# Designing a minibinder for a DUF4439 domain-containing protein

The target is a DUF4439 domain-containing protein from Nocardiopsis.

Target sequence: MSEESETAGDAVSVLAEALRAEYAAVYAYEFVGGSAGDEDRRSRGLALAGEHKSTRAELREAMLDRDGSPPAVRPTYPLPSDKDGRSIDDFVVGVENTCARAALWLTAADDTDLRTTGTRLLQEATVRALEWGGELDSLPGFEGS

Starting binder: MSELERKVIRGQALFLEILEKLRAKGKSTRAELAKALAKPNKLVVRVRRGEDPDEAIRELEELVREV

In silico complex, binder last:
């Protein structure tokens, strides 16, 4: 790949990956907000759906500013088969880890604004994953724990 | 602004400084940045969570100097 996609990351391509992750995160947290068995998880789910909607809007705007076409939102995204607390926690940890991976690729972009955005999103997604009980070491390139 | 919020902002600034120094040295591939940013990311997350934030900031400051 010769257009800096491999070395610096093609901005539109990395934004598309980040948008897909955020689409899935909004769907996931709306599910948690409506379906988790306990009030604490439902309340956190509704709040985090809002955070991911804001991020989705930010990334969509960044893509349009660069003449990119946002990927289509799918009708559905994967959901856990069980709604118990552990299953919900593991599910949203996976969702946040996917968002964190996409944000990490934004830090490789040749665009300073995207690198700043990616830094913030990486930190926020990492914090959310840990707060749900996950581990940072599951991210690509984050070795050894 | 709270004391922890100030430390979070400091940590984010240090992370960006590490990132920009790495890029200035020619580290620009996804794999290179992912490996180099793993520890800085863990440290800024420690700051955000209030887990020994002064120590995490000190470690970030050391990483900035080492890059």
């Amino acid at each position: 790949m010769s257009e800096e996609s491999e070395t610096a990351g093609d901005a539109v391509s990395v934004l598309a990956e980040a948008l897909r992750a955020e689409y899935a995160a909004v769907y996931a947290y709306e599910f948690v907000g409506g379906s988790a068995g306990d009030e604490d998880r439902r309340s956190r789910g509704l709040a985090l759906a809002g955070e991911h909607k804001s991020t989705r809007a930010e990334l969509r705007e960044a893509m349009l500013d660069r003449d990119g076409s946002p990927p289509a939102v799918r009708p559905t995204y994967p959901l856990p088969s069980d709604k118990d607390g552990r299953s919900i926690d593991d599910f949203v940890v996976g969702v946040e880890n996917t968002c964190a991976r996409a944000a990490l690729w934004l830090t490789a972009a040749d665009d300073t604004d995207l690198r700043t955005t990616g830094t913030r999103l990486l930190q926020e997604a990492t914090v959310r994953a840990l707060e749900w009980g996950g581990e940072l070491d599951s991210l690509p390139g984050f070795e050894g724990s | 602004m709270s004391e922890l919020e100030r430390k979070v902002i400091r940590g984010q600034a240090l992370f960006l400084e590490i990132l920009e120094k790495l890029r200035a040295k020619g580290k620009s591939t996804r794999a290179e940045l992912a490996k180099a940013l793993a520890k800085p990311n863990k440290l800024v997350v420690r700051v955000r969570r209030g887990e020994d934030p002064d120590e995490a900031i000190r470690e970030l400051e050391e990483l900035v100097r080492e890059v």

All structures and binding outcomes here are predictions from a modeled interface, not measurements.

## 1. What do R30M, N41P and R49M do to the starting binder?

Predicted affinity is far lower, so the starting binder remains the parent sequence. In its second helix, Arg30 rests on target Trp105, Arg49 meets target Leu130, and Asn41 hydrogen-bonds to target Thr126. The mutant cannot be placed reliably on the target. Proline cannot make that hydrogen bond and tends to break helices, which makes it a suspect, though either methionine could contribute.

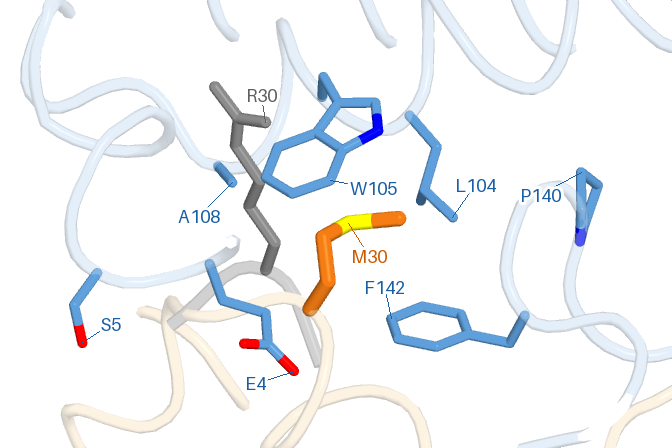
R30M near target Leu104, Trp105 and Ala108, with the old side chain in gray, the new one in orange and target residues in blue. The close-ups each come from a single predicted structure, whose polar contacts are dashed; a bond that most other predictions lack is treated as absent in the text.

## 2. How does the binder fare with Q12L and F15L?

The pair is expected to hurt and is dropped. In the binder's first helix, Gln12 hydrogen-bonds to target Gln123, and Phe15 lies against target Thr119. The mutant's contacts are uncertain, but leucine offers neither glutamine's amide nor phenylalanine's broad ring, and either loss might matter.

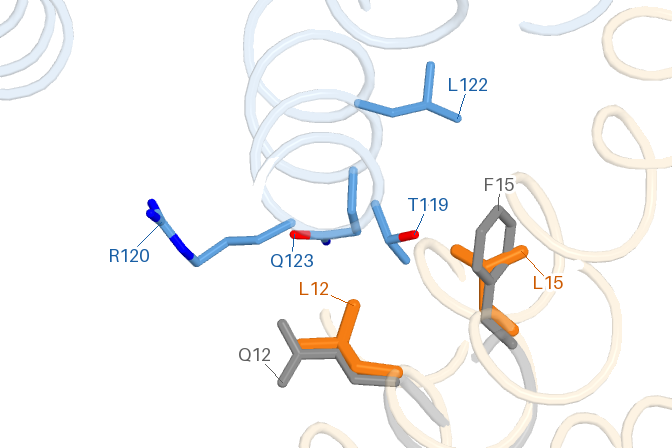
Q12L and F15L beside target Thr119, Leu122 and Gln123.

## 3. What happens with A38G and N41G in the second helix?

Predicted affinity falls, and the parent sequence stays. Binder Ala38 touches target Phe142, while binder Asn41 engages target Leu122 and Thr126. No dependable model of the complex emerges. Glycine removes both side chains and makes the backbone more flexible, so the cost may come from lost contacts, a looser helix or both.

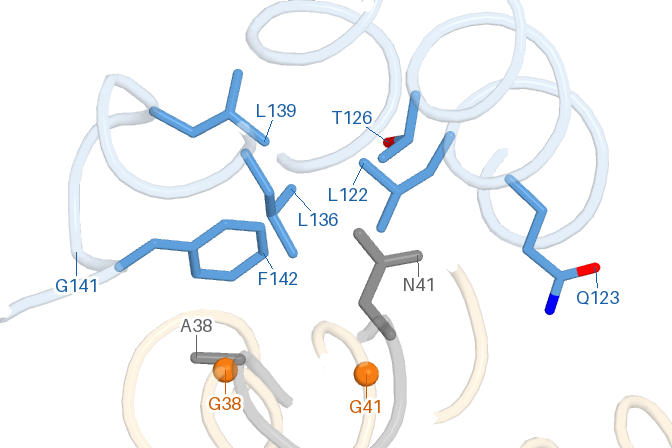
A38G and N41G, overlaid on the parent's pose, near target Leu122, Thr126 and Phe142.

## 4. What is the effect of L33V and L37F?

These second-helix replacements are expected to hurt, and neither is kept. Binder Leu33 sits against target Ala108, and binder Leu37 only grazes target Thr107 and Phe142. The new contacts are unresolved. Valine is shorter than leucine and less suited to a helix, while phenylalanine may need more room than the site offers.

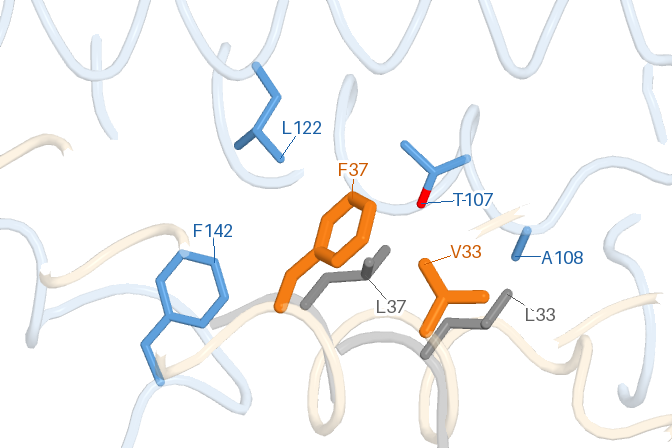
L33V and L37F, superimposed on the parent's pose, with target Thr107, Ala108 and Phe142.

## 5. What follows from S28G and R48K?

Predicted affinity is higher, and this mutant becomes the parent sequence. In the binder's second helix, Lys48 keeps arginine's contact with target Val127 and adds one with target Gln123, while preserving the positive charge. In the binder's loop, Ser28 brushes target Thr7, Ala8 and Ala108, whereas Gly28 brushes only Ala108. The gain could reflect lysine's fit or an easier turn at glycine.

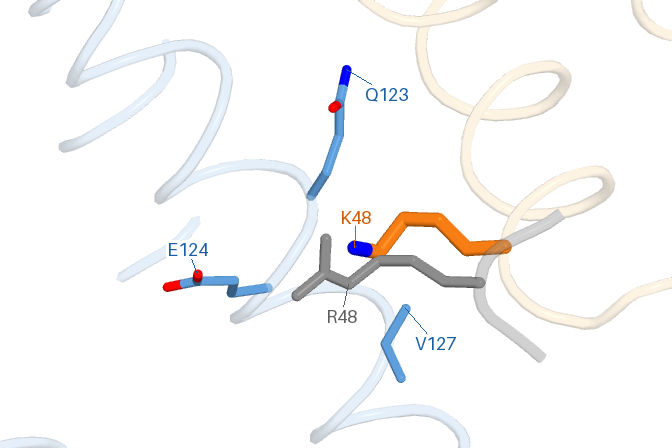
R48K beside target Gln123, Glu124 and Val127.

## 6. How do F15Q and R30W compare with the parent sequence?

They are expected to hurt badly and are discarded. In the parent sequence, Phe15 covers target Thr119 and Leu122, and Arg30 both leans on target Trp105 and forms a salt bridge with target Glu17. The mutant's placement is unreliable. Glutamine gives up a nonpolar ring and tryptophan trades charge for rigid bulk, so both helices may lose useful contacts.

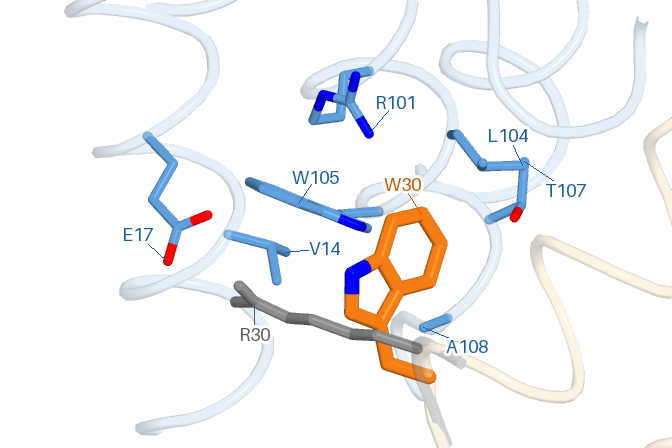
R30W, overlaid on the parent's pose, near target Glu17, Leu104 and Trp105.

## 7. What do L37I and K48E change?

Predicted affinity drops sharply, leaving the parent sequence in place. Binder Leu37 meets target Leu104, and binder Lys48 lies along target Gln123 and Val127. Without a trustworthy model of the mutant, the cause is open. Glutamate shortens the side chain and reverses its charge, while isoleucine branches close to the backbone and may fit differently.

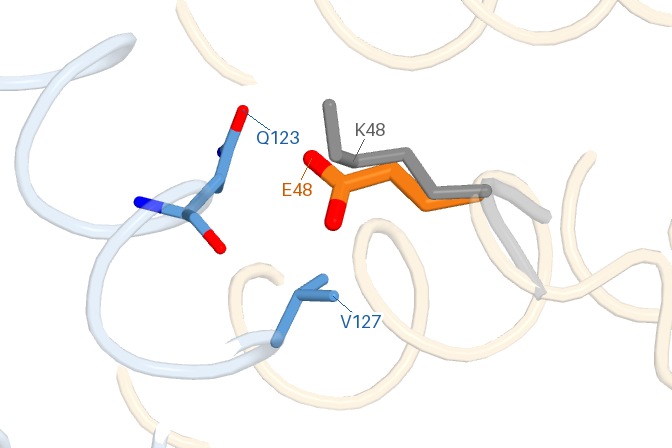
K48E, laid onto the parent's pose, with target Gln123 and Val127.

## 8. What happens with L19Q and E32D?

Predicted affinity is far higher, and both replacements enter the parent sequence. In the binder's first helix, Leu19 touches target Thr107 and Arg115. Gln19 stays against Thr107 and hydrogen-bonds to its backbone, which leucine's side chain cannot do. Binder position 32 has no lasting target contact before or after.

Elsewhere, binder Gln12, Phe15 and Val45 gain contacts with target Thr119, Thr107 and Gln123, respectively, while binder Arg23 stops resting on target Arg115. The new bond and wider packing plausibly explain the gain, though E32D may share the credit.

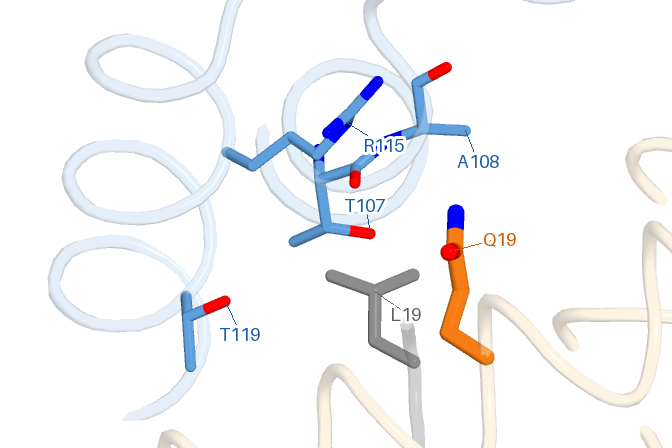
L19Q among target Thr107, Ala108, Arg115 and Thr119.

## 9. How does a mutant with F15M, R30K and K35R fare?

The combination is expected to hurt greatly and is set aside. Binder Phe15 spans target Thr107, Thr119 and Leu122, but Met15 reaches only Thr119. Binder Lys30 stays on target Trp105 yet lacks arginine's salt bridge to target Glu17, despite having the same charge. Binder position 35 makes no persistent contact either way, so the losses at 15 and 30 are the likelier causes.

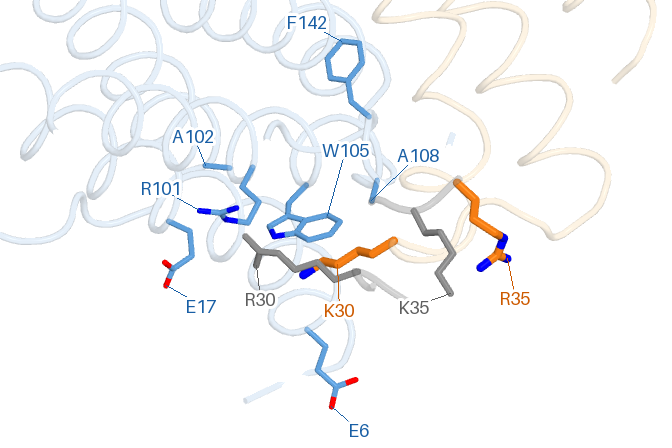
R30K and K35R, shown with target Glu17, Trp105 and Phe142.

## 10. What is the effect of A13S, L16I and Q19L?

Together these first-helix replacements are expected to help, and the mutant becomes the parent sequence. Binder Ile16 rests on target Thr119, whereas Leu16 meets target Arg115 and Thr116. The restored binder Leu19 gives up the backbone hydrogen bond and touches target Thr107 and Arg115. Binder position 13 has no regular partner before or after.

Binder Arg23 regains its packing with target Arg115, and binder Leu33 reaches target Thr107, but binder Gln12 and Phe15 lose some packing. These mixed changes do not clearly explain the gain, though they suggest that the hydrogen bond at 19 is dispensable in this setting.

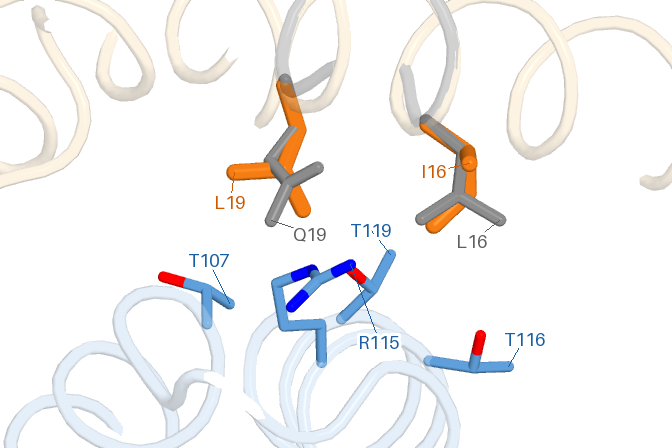
Q19L and L16I, with the old binder laid onto the new pose, near target Thr107, Arg115, Thr116 and Thr119.

## 11. What comes of Q12E, L37M and N41S?

Predicted affinity is much lower, so none is retained. In the parent sequence, Gln12 and Asn41 hydrogen-bond to target Gln123 and Thr126, respectively, while Leu37 only skims the surface. The mutant's binding position is uncertain. Serine may be too short to match asparagine's bond and its packing against target Leu122 and Phe142, and glutamate adds a charge that may be costly to bury.

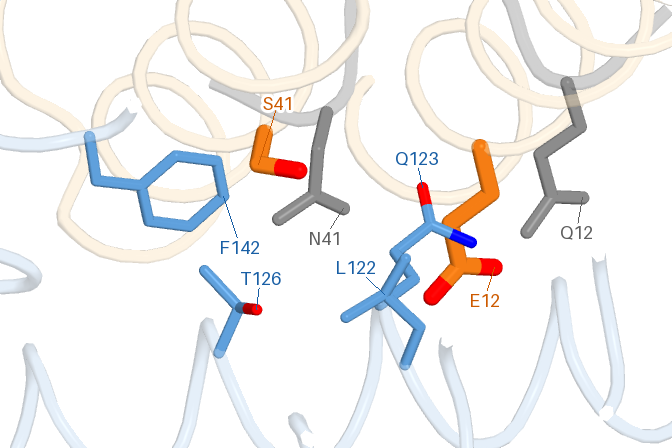
N41S and Q12E with target Leu122, Gln123, Thr126 and Phe142.

## 12. What do two methionines, R23M and N41M, do?

A large fall in predicted affinity leaves the parent sequence unchanged. Binder Arg23 forms a salt bridge with target Asp110, whereas Met23 merely grazes target Ala108 and Arg115. Binder Met41 lies against target Leu122, Gln123 and Thr126 but loses asparagine's hydrogen bond. Binder Val45 also shifts from target Thr126 and Val127 to Leu130. Nonpolar packing seems a poor substitute for the lost polar interactions.

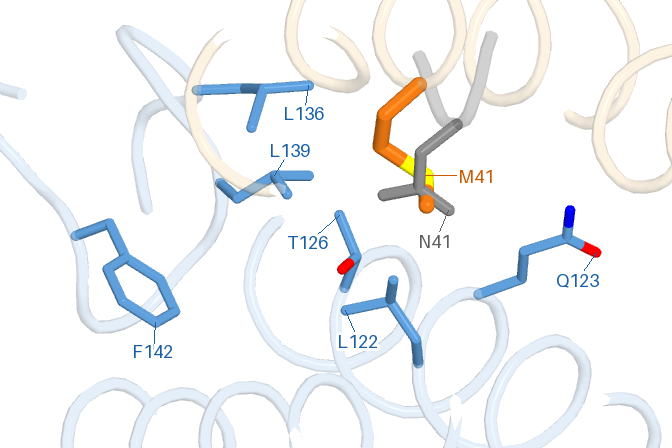
N41M beside target Leu122, Gln123 and Thr126.

## 13. How does the binder respond to G28Y, A31Y and N41D?

This set is expected to hurt severely and is not adopted. In the parent sequence, Gly28 hardly reaches the target and Ala31 has no stable contact. The mutant yields no reliable complex. Aspartate resembles Asn41 in shape but is charged and cannot donate a hydrogen bond to target Thr126. The tyrosines might also strain or crowd the binder's loop region.

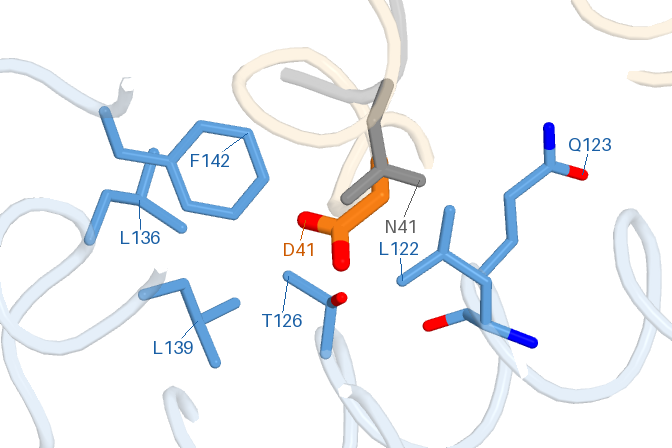
N41D, superimposed on the parent's pose, near target Leu122, Thr126 and Phe142.

## 14. What happens with F15I and K42H?

Predicted affinity is far below that of the parent sequence, which stands. Binder Phe15 contacts target Thr119, and binder Lys42 lies against target Leu136, probably through its long carbon chain. The new contacts cannot be assigned with confidence. Isoleucine is hydrophobic but lacks a flat face, and histidine may lack lysine's reach.

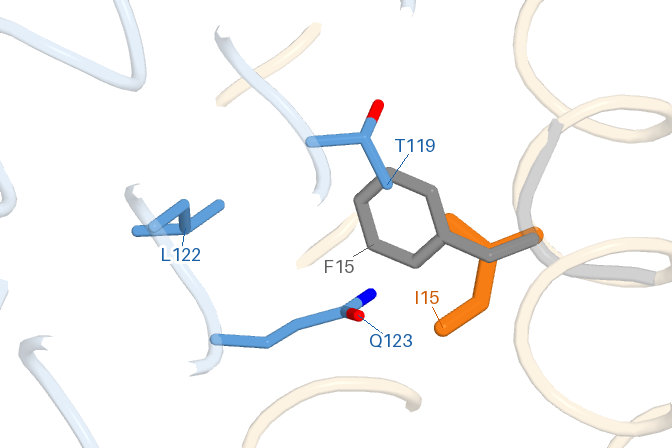
F15I, overlaid on the parent's pose, with target Thr119, Leu122 and Gln123.

## 15. What follows from R23F, A31K and R49Y?

All three are dropped, since together they are expected to hurt substantially. Binder Arg23 pairs with target Asp110, binder Arg49 touches target Leu130, and binder Ala31 has no consistent partner. The mutant's arrangement is unclear. Phenylalanine cannot form the salt bridge, a plausible cost, although the other replacements may add to it.

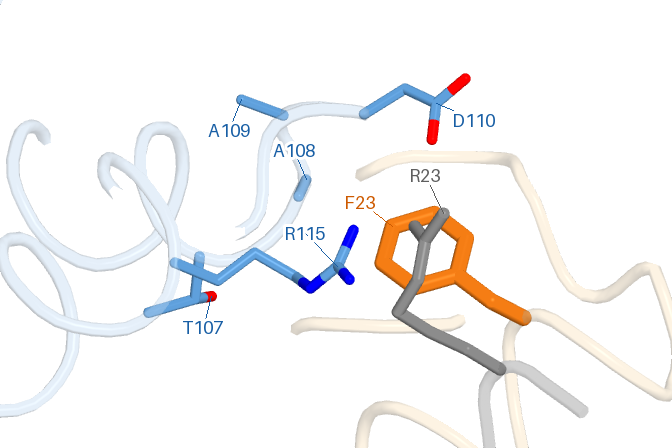
R23F near target Ala108, Asp110 and Arg115.

## 16. How do A31L and L33V affect the design?

They lower predicted affinity steeply, and the parent sequence is retained. Its Leu33 sits against target Thr107 and Ala108, while its Ala31 makes no sustained contact. No secure placement is found for the mutant. A second setback involving L33V suggests that leucine's length or helix preference matters, but neither mutant tests that replacement alone.

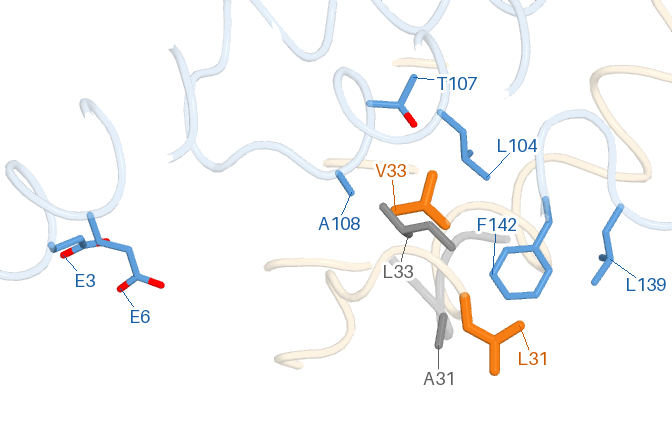
L33V and A31L with target Leu104, Thr107 and Ala108.

## 17. What do Q12E and R23Y do together?

The pair is expected to hurt and is not carried forward. Binder Glu12 only brushes target Gln123, losing glutamine's hydrogen bond. Binder Tyr23 touches target Asp110 and Arg115 and hydrogen-bonds to Asp110 in place of the salt bridge. That surviving polar link may explain why the setback is milder than with methionine or phenylalanine at 23, though the accompanying replacements differ.

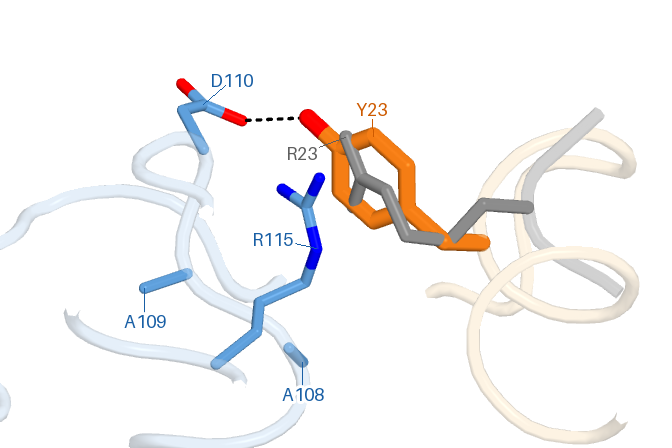
R23Y beside target Ala109, Asp110 and Arg115.

## 18. How does the binder fare with G28W and A38Y?

Predicted affinity is much lower, and the parent sequence holds. Binder Trp28 skims target Glu6, Thr7 and Ala8 instead of Ala108. Binder Tyr38 keeps alanine's contact with target Phe142 and hydrogen-bonds to the backbone of target Leu136.

Binder Arg23 also gains hydrogen bonds to the target backbone at Ala108 and Ala109, and binder Arg30 pairs with target Glu17, while binder Leu33 loses target Thr107. These mostly favorable contacts do not explain the result. Strain from the bulky rings is one possibility.

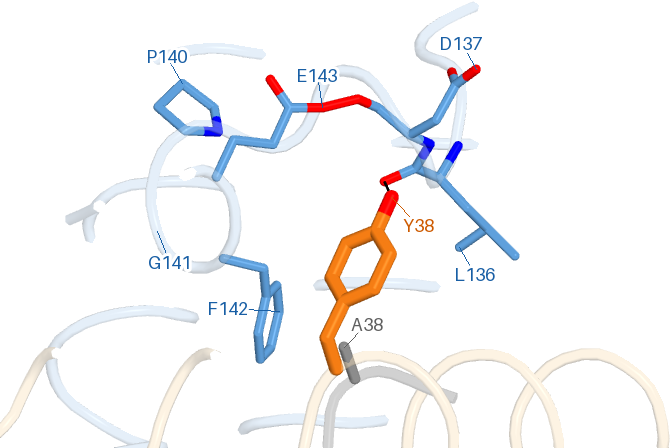
A38Y near target Leu136, Gly141 and Phe142.

## What the predictions favor

The best design is mutant 10, with far higher predicted affinity than the starting binder. It carries A13S, L16I, S28G, E32D and R48K, with position 19 back at leucine.

Final binder: MSELERKVIRGQSLFIEILEKLRAKGKGTRADLAKALAKPNKLVVRVKRGEDPDEAIRELEELVREV

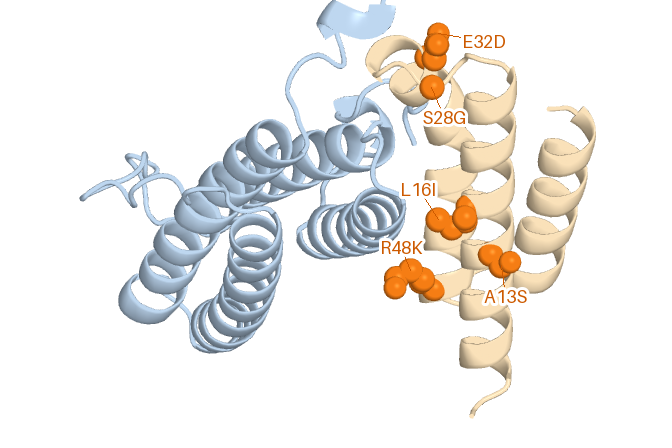
The final complex, with the target in pale blue, the binder in pale orange and side chains that differ from the start as orange spheres.

Every mutant combines replacements, so preferences at single positions are inferences. On the binder's first helix, the predictions favor a neutral amide at 12 for target Gln123, and phenylalanine at 15 with an aliphatic residue at 16 over target Thr119. Position 19 accepts leucine or glutamine against target Thr107. Binder Arg23 supplies the positive partner for target Asp110, and binder Glu20, never varied, pairs with target Arg115.

On the second helix, they favor arginine at 30 against target Trp105, leucine at 33 against target Thr107 and Ala108, and a small alanine at 38 by target Phe142. Asparagine suits 41, where it hydrogen-bonds to target Thr126, and every mutant replacing it has lower predicted affinity. The long side chains of binder Lys42, Lys48 and Arg49 cover target Leu136, Val127 and Leu130, respectively. Binder Val44 and Val45, also never varied, add nonpolar packing around target Gln123, Thr126 and Val127.

The predictions argue against proline or glycine within the second helix, large aromatics at loop position 28, and acids at 12, 41 or 48. Above all, they favor keeping the binder's polar partners for target Asp110, Gln123 and Thr126 over exchanging them for hydrophobic side chains.